Side-chain replacements in an antibody Fv against a DUF3892 protein

The target is a DUF3892 domain-containing protein from Methanobacterium. Its site combines several strands with neighbouring loops and the end of the chain.

Target sequence: MSKWADYCISAVRYNNTGNHIEKVQVCEDYGKTLGNFEEWLRSNVISSLDNNKTFVTILMNEGGSCSRGVDVHGVNVNGKKYIRTDEDQTTQDNLGDLPRF

Starting Fv: VH: EVQLVQSGAEVKKPGSSVKVSCKASGYIFKLLTISWVRQAPGQGLEWMGEITPIFGTTYYAQKFQGRVTITADESTSTAYMELSSLRSEDTAVYYCARAFPGYGSAIAYWGQGTLVTVSS VL: NFMLTQPHSVSESPGKTVTISCTRSSGDIGINPVQWYQQRPGSAPTTVIYRNNERPSGVPDRFSGSIDSSSNSASLTISGLKTEDEADYYCQSRDNRLDSLVFGGGTKLTVL

Modelled complex:
């Protein structure tokens, strides 16, 4: 399979109020392989989205392989930017049910 | 194929601690979240906390914060839940439970349960 | 934390359809997917629905799940009821605020 996106998100940590992500586990998508996972702050994800980088979620399978999840994008709601998947309808960050770290 | 095999039943005195083990097999242990869920006699399911071994981070339910410790040993593919300062209301069946791949909020497999009885 | 409220018990005759509700007390039911677990007496729970409406392998298609934004609830529907469906049923979702799993109080299904 060719590249899914510029970056893949495999896990999420929300802030103490649960309305913003604090950090994510991110790797670069090289197409045939994935890079090492690193912790990225919310601001890093927003900055990359603002620079037209693409993100998807990924699912880590039982045997160590990965499957493509869903697209991740920024949305503006009432002048505030949120990190969402395509199915999100709320005024908060939401990366679905990814593993927490 | 996937199995979660828990340690045997325990009888404990109030004020003591219990450590329940959960040996996992059939998948790469470090990759997937294990939760601990308990059920008092005649009561519902109550989440206690979780660990994803590759990250080493834990989350605990507020009710158990300060009394519960969840750990993982990758070399033996075993998760542990330790509950301290036991009281009679801690009498319950304790389950370990493994998430679906990629869906950290959904449980796919349950251990057989471990009865812990706390009696005065 | 939000709560997930289920009826304490429901009953229905074999061959009929039953729906078990799961109402979220605060925040949108759609924020995190809802799961459903079946527990027969003396047994560990098993998963019958995850991610609102998906069935794990081996779960019959007479089990279905849905969510309803207007009532802020999820539902488990069991059609063609069989006596072996008599069990306790729990809904569950995640609370991002406290990053914890939340179970409903459980519903005892009796098949008369």
């Amino acid at each position: 399979m060719s590249k899914w996106a510029d970056y893949c998100i495999s896990a999420v940590r929300y802030n103490n109020t649960g309305n913003h992500i604090e950090k994510v586990q991110v790797c670069e998508d090289y197409g045939k392989t994935l890079g090492n996972f690193e912790e990225w702050l919310r601001s890093n994800v927003i900055s990359s989205l603002d620079n037209n980088k693409t993100f998807v979620t990924i699912l880590m399978n039982e045997g160590g392989s990965c499957s493509r999840g869903v697209d991740v994008h920024g949305v503006n709601v009432n002048g505030k930017k949120y990190i969402r998947t395509d199915e999100d309808q709320t005024t908060q960050d939401n990366l679905g049910d990814l593993p927490r770290f | 194929e996937v199995q979660l095999v828990q340690s045997g039943a325990e009888v404990k005195k109030p004020g003591s601690s219990v450590k329940v083990s959960c040996k996992a097999s059939g998948y790469i242990f470090k990759l997937l979240t294990i939760s601990w869920v308990r059920q008092a006699p005649g009561q519902g399911l109550e989440w206690m906390g979780e660990i994803t071994p590759i990250f080493g981070t834990t989350y605990y339910a507020q009710k158990f914060q300060g009394r519960v410790t969840i750990t993982a040993d990758e070399s033996t593919s075993t998760a542990y839940m330790e509950l301290s300062s036991l009281r009679s209301e801690d009498t319950a069946v304790y389950y370990c439970a493994r998430a679906f791949p990629g869906y950290g909020s959904a449980i796919a497999y349950w251990g057989q349960g471990t009865l812990v009885t706390v009696s005065s | 934390n939000f709560m997930l409220t289920q009826p304490h018990s429901v009953s229905e005759s074999p061959g009929k359809t039953v729906t078990i509700s799961c109402t979220r007390s605060s925040g949108d039911i759609g924020i995190n997917p809802v799961q459903w677990y079946q527990q027969r007496p003396g047994s560990a729970p098993t998963t019958v629905i995850y991610r609102n409406n998906e069935r794990p392998s081996g779960v019959p298609d007479r089990f279905s799940g849905s969510i309803d934004s207007s009532s802020n609830s999820a539902s488990l529907t069991i059609s063609g009821l069989k006596t072996e469906d008599e069990a306790d049923y729990y809904c569950q979702s995640r609370d991002n605020r406290l990053d914890s799993l939340v179970f409903g109080g459980g519903t005892k299904l009796t098949v008369l």

None of these binders has been made or assayed, so structures and outcomes alike are computed predictions. Binder residues are marked VH or VL, and numbering runs sequentially along each chain rather than by an antibody scheme.

In the starting model, VH Arg98 forms a salt bridge with target Glu62, VL Arg51 with target Asp97, and VL Asp99 with target Arg100, while CDR-H2 covers target Phe101. This Fv is the first working design, and each design is built from and compared with the working design of the moment.

1. Q: What does VL I31L + N32Q + N96W do? A: The modelled interface deteriorates sharply. Beforehand, the VL Ile31 backbone hydrogen-bonds to target Asn94, VL Asn32 grazes target Gly96 and Arg100, and VL Asn96 rests on target Tyr14 and Gly18 while hydrogen-bonding to Arg100. Afterwards, no reliable binding pose emerges. Tryptophan may be too bulky here, but its effect cannot be separated from the CDR-L1 replacements.

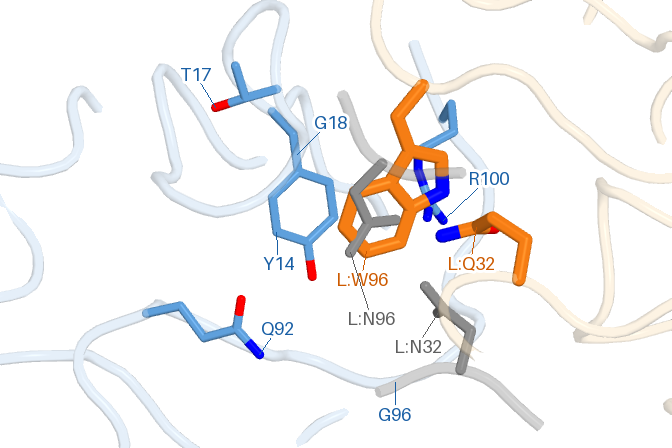
VL N96W + N32Q near target Tyr14, Gly18, Gly96 and Arg100, with old side chains gray, new ones orange and target residues blue. In every panel, a dashed line is a polar contact in that particular model; only those that persist from model to model count as bonds in the text.

2. Q: How does VH G102P + VH S105K + VL R97Q fare? A: There is a large deterioration in the modelled interface. In CDR-H3, VH Gly102 and Ser105 originally make only glancing contact around target Asp97, while VL Arg97 in CDR-L3 leans on target Thr17. The variant cannot be placed with confidence. Proline restricts the backbone, lysine adds bulk and charge, and glutamine removes a charge; any could contribute.

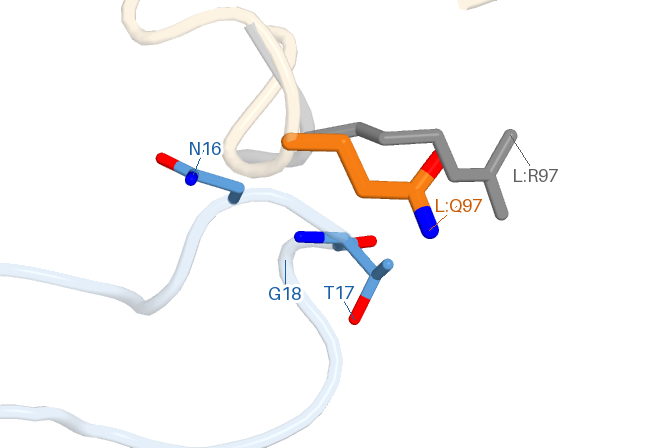
VL R97Q, laid onto the earlier design's pose, beside target Asn16, Thr17 and Gly18.

3. Q: What follows from VH G102I alone? A: The modelled interface deteriorates greatly. The glycine skims target Leu59, Met60 and Asp97 through Pro99, whereas isoleucine leaves the pose uncertain. This part of CDR-H3 probably lacks room for a branched side chain, or needs glycine's backbone freedom.

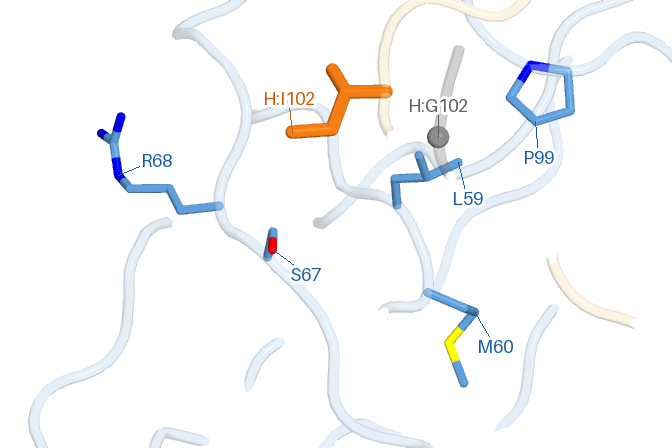
VH G102I with target Leu59, Met60 and Pro99.

4. Q: What happens with VH T33I in CDR-H1? A: It makes the modelled interface deteriorate severely. Threonine only brushes target Pro99, and isoleucine yields no dependable complex. So faint a contact does not explain the loss, though threonine's size or hydroxyl may help maintain the binder's loop arrangement.

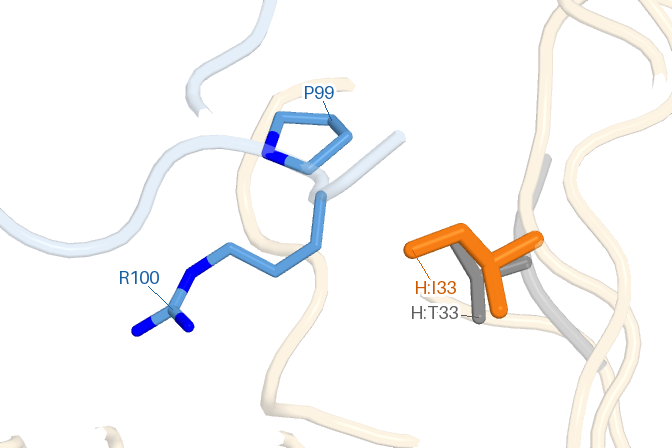
VH T33I beside target Pro99 and Arg100.

5. Q: How does VH P101Y compare? A: The modelled interface deteriorates by a wide margin. Proline sits against target Glu62; with tyrosine, the Fv has no trustworthy placement. Exchanging a compact, rigid ring for a large aromatic may reshape CDR-H3 or crowd the target loop.

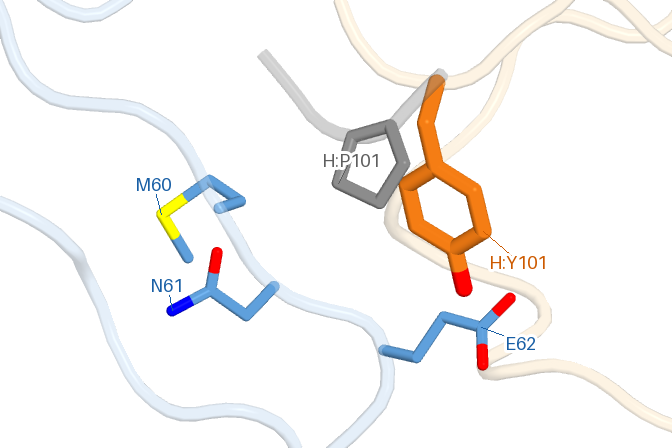
VH P101Y near target Met60, Asn61 and Glu62.

6. Q: What is the effect of VL N96Y? A: A steep deterioration of the modelled interface follows. Asparagine fits against target Tyr14 and Gly18 and hydrogen-bonds to Arg100, but the tyrosine variant's contacts cannot be assigned reliably. Tyrosine carries its polar group much farther from the backbone, which may prevent the same fit.

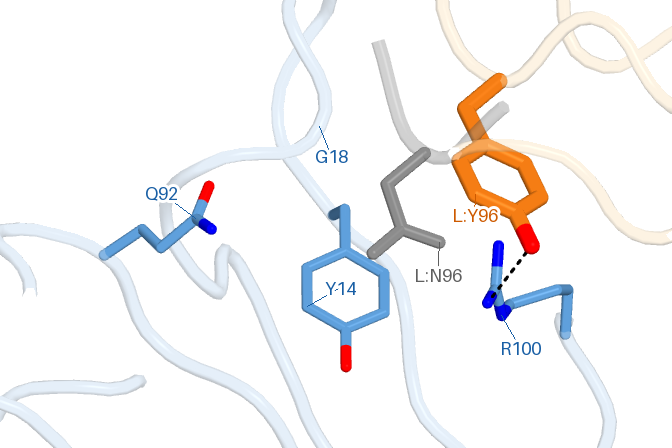
VL N96Y with target Tyr14, Gly18 and Arg100.

7. Q: What does VH T57W do in CDR-H2? A: The modelled interface deteriorates heavily. Threonine lies against target Phe101, and no convincing pose remains with tryptophan. Aromatic rings can stack, but only given space, which this position seems to lack.

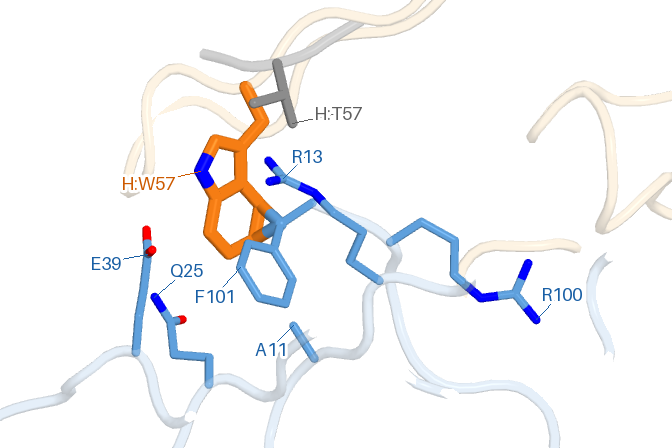
VH T57W among target Arg13, Gln25, Arg100 and Phe101.

8. Q: What does VH T57S do at the same position? A: The modelled interface improves. Serine keeps threonine's contact with target Phe101 and adds a hydrogen bond to the backbone of target Arg100. Losing the methyl group plausibly lets the hydroxyl turn toward that backbone. This replacement enters the working design.

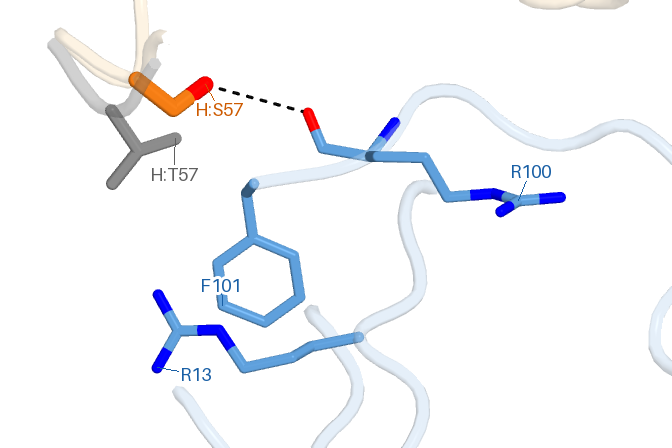
VH T57S beside target Arg13, Arg100 and Phe101.

9. Q: How does VH F55Y, also in CDR-H2, fare? A: It improves the modelled interface. The ring still lies on target Ala11, Gln25 and Phe101, and the added hydroxyl hydrogen-bonds to target Ser10 on a strand. The gain likely comes from adding a polar contact without sacrificing packing. The working design now carries VH Tyr55 and Ser57.

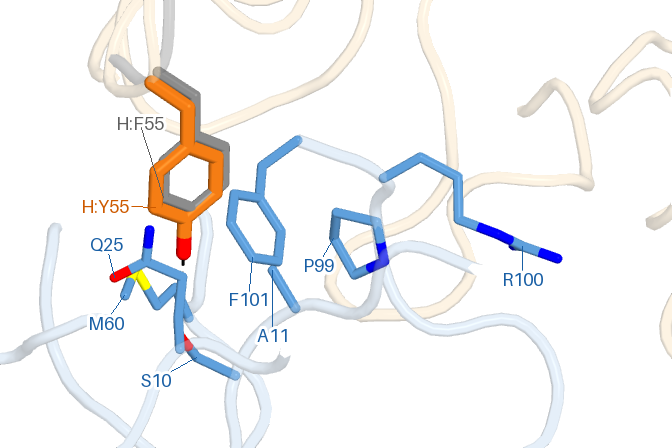
VH F55Y with target Ser10, Ala11, Gln25 and Phe101.

10. Q: What comes of VH S57V + VL R94Q + VL N96G? A: The modelled interface deteriorates drastically. All the original residues engage target Arg100: VH Ser57 and VL Asn96 through hydrogen bonds, and VL Arg94 by pressing against it despite their like charges. The new pose is unresolved. Glutamine could ease that repulsion, but valine and glycine forfeit side-chain hydrogen bonding, and this design cannot apportion the loss.

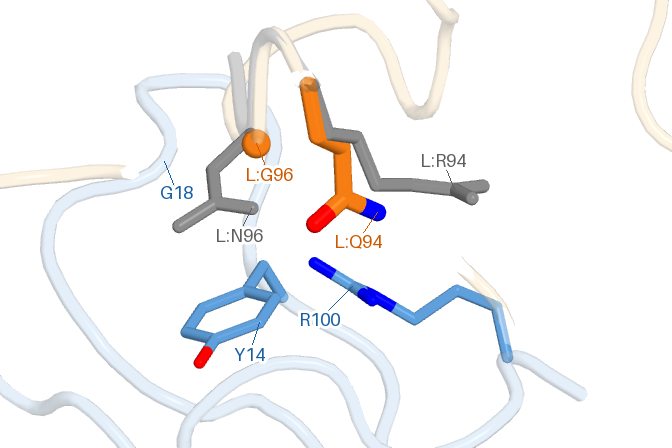
VL N96G + R94Q, laid onto the earlier design's pose, near target Tyr14, Gly18 and Arg100.

11. Q: What about VH L31F + Y55F + S57T? A: Together they make the modelled interface deteriorate sharply. VH Leu31 in CDR-H1 lightly meets the target around Met60 to Gly64, and the variant gives no credible pose. The reversions at VH 55 and 57 remove the residues that hydrogen-bond to target Ser10 and Arg100. Undoing those gains probably contributes, leaving the role of VH Phe31 unclear.

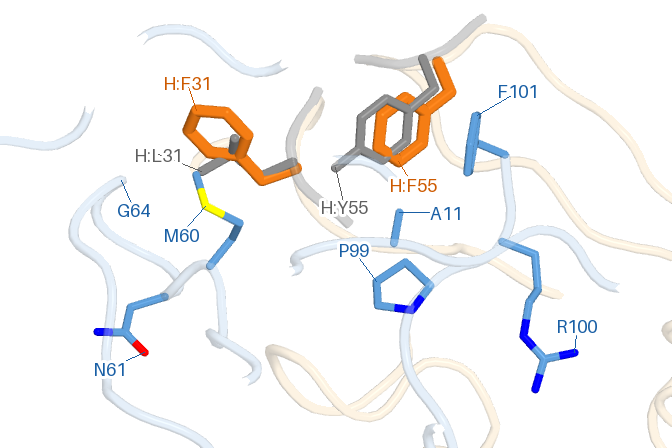
VH Y55F + L31F with target Ala11, Met60, Asn61 and Phe101.

12. Q: How does VL N96H compare? A: The modelled interface deteriorates greatly. Like asparagine, histidine contacts target Tyr14 and Gly18 and hydrogen-bonds to Arg100, so the contacts do not explain the result. Keeping the same partners does not guarantee an equally favorable prediction.

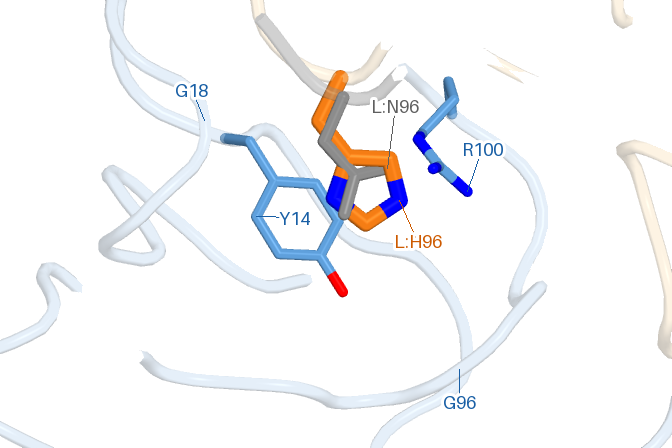
VL N96H beside target Tyr14, Gly18 and Arg100.

13. Q: What does VL N96G do by itself? A: The deterioration in the modelled interface is large. Glycine has no side chain to meet target Tyr14, Gly18 or Arg100, and the complex becomes uncertain. This replacement could suffice to explain design 10. Since smaller and larger residues all fare badly, asparagine's particular shape and amide appear to matter.

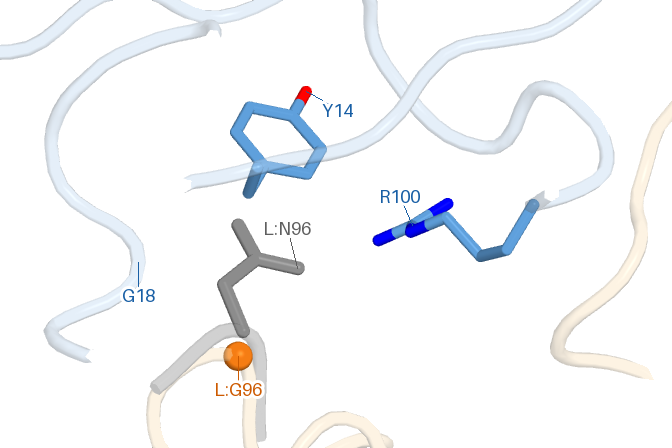
VL N96G near target Tyr14, Gly18 and Arg100.

14. Q: What is the result of VH I28T in CDR-H1? A: The modelled interface deteriorates. Threonine preserves the backbone-to-backbone hydrogen bond with target Glu62 and adds another to that residue's backbone, but loses isoleucine's packing against target Gly63. The nonpolar contact may be worth more than a hydrogen bond that competes with water.

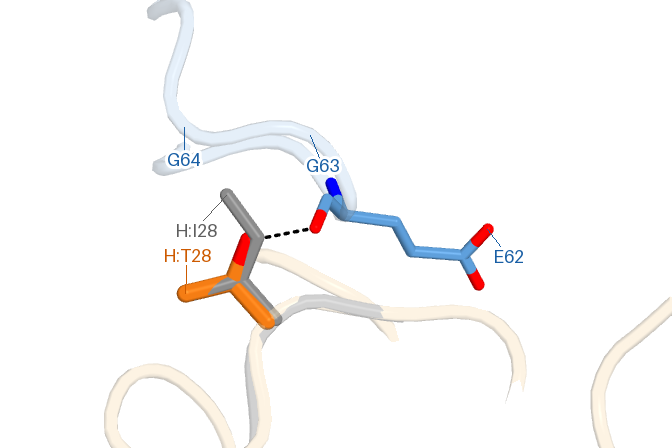
VH I28T with target Glu62, Gly63 and Gly64.

15. Q: How does VL G30R + P33L + L98F fare? A: The modelled interface improves. In CDR-L1, VL Arg30 forms a salt bridge with target Asp88, where glycine has no lasting contact. VL Leu33 retains proline's packing against target Asp97 and adds a backbone hydrogen bond to it, plausibly using the amide hydrogen that proline lacks. Neither residue at VL 98 engages the target consistently. Elsewhere, target Asp97 gains a hydrogen bond from VL Asn32 and contact with VH Ser105 but loses contact with VH Tyr103, and VH Pro101 leaves target Glu62. No replacement earns the credit alone, and all three enter the working design.

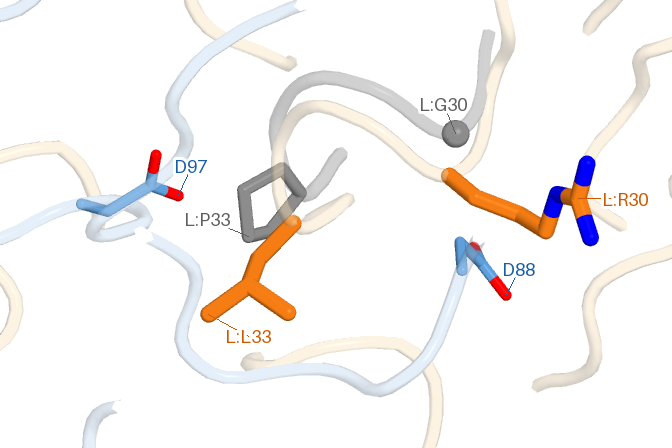
VL P33L + G30R beside target Asp88 and Asp97.

The best design overall combines VH F55Y + T57S with VL G30R + P33L + L98F. Its modelled interface is confidently predicted and greatly improved over the start.

Final Fv: VH: EVQLVQSGAEVKKPGSSVKVSCKASGYIFKLLTISWVRQAPGQGLEWMGEITPIYGSTYYAQKFQGRVTITADESTSTAYMELSSLRSEDTAVYYCARAFPGYGSAIAYWGQGTLVTVSS VL: NFMLTQPHSVSESPGKTVTISCTRSSGDIRINLVQWYQQRPGSAPTTVIYRNNERPSGVPDRFSGSIDSSSNSASLTISGLKTEDEADYYCQSRDNRFDSLVFGGGTKLTVL

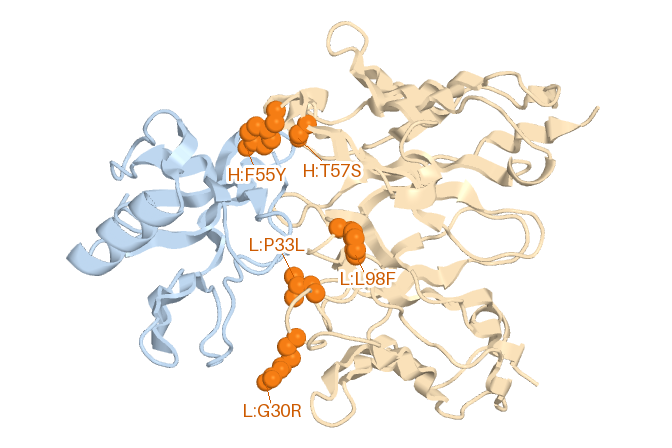
The whole final complex, with the target pale blue, the binder pale orange and side chains that differ from the start as orange spheres.

Around target Arg100 and Phe101, the predictions favor precisely sized side chains that both pack and hydrogen-bond: tyrosine at VH 55, serine at VH 57 and asparagine at VL 96. VH Tyr59 and VL Asp99 also hold this region, although neither is varied.

At the target's acidic loop residues, the favored model uses positive charge and backbone hydrogen bonds. Target Glu62 pairs with VH Arg98 and the backbone of VH Ile28, whose nonpolar side chain is preferred to threonine. Target Asp88 meets VL Arg30, and target Asp97 bonds with VH Gly104, VL Asn32 and VL Leu33, with the light-chain replacements supported only as a group.

The predictions argue against tryptophan at VH 57, aromatics or glycine at VL 96, and the bulkier residues tried at VH Thr33, Pro101 and Gly102. Even a small residue that scarcely reaches this target may be worth keeping.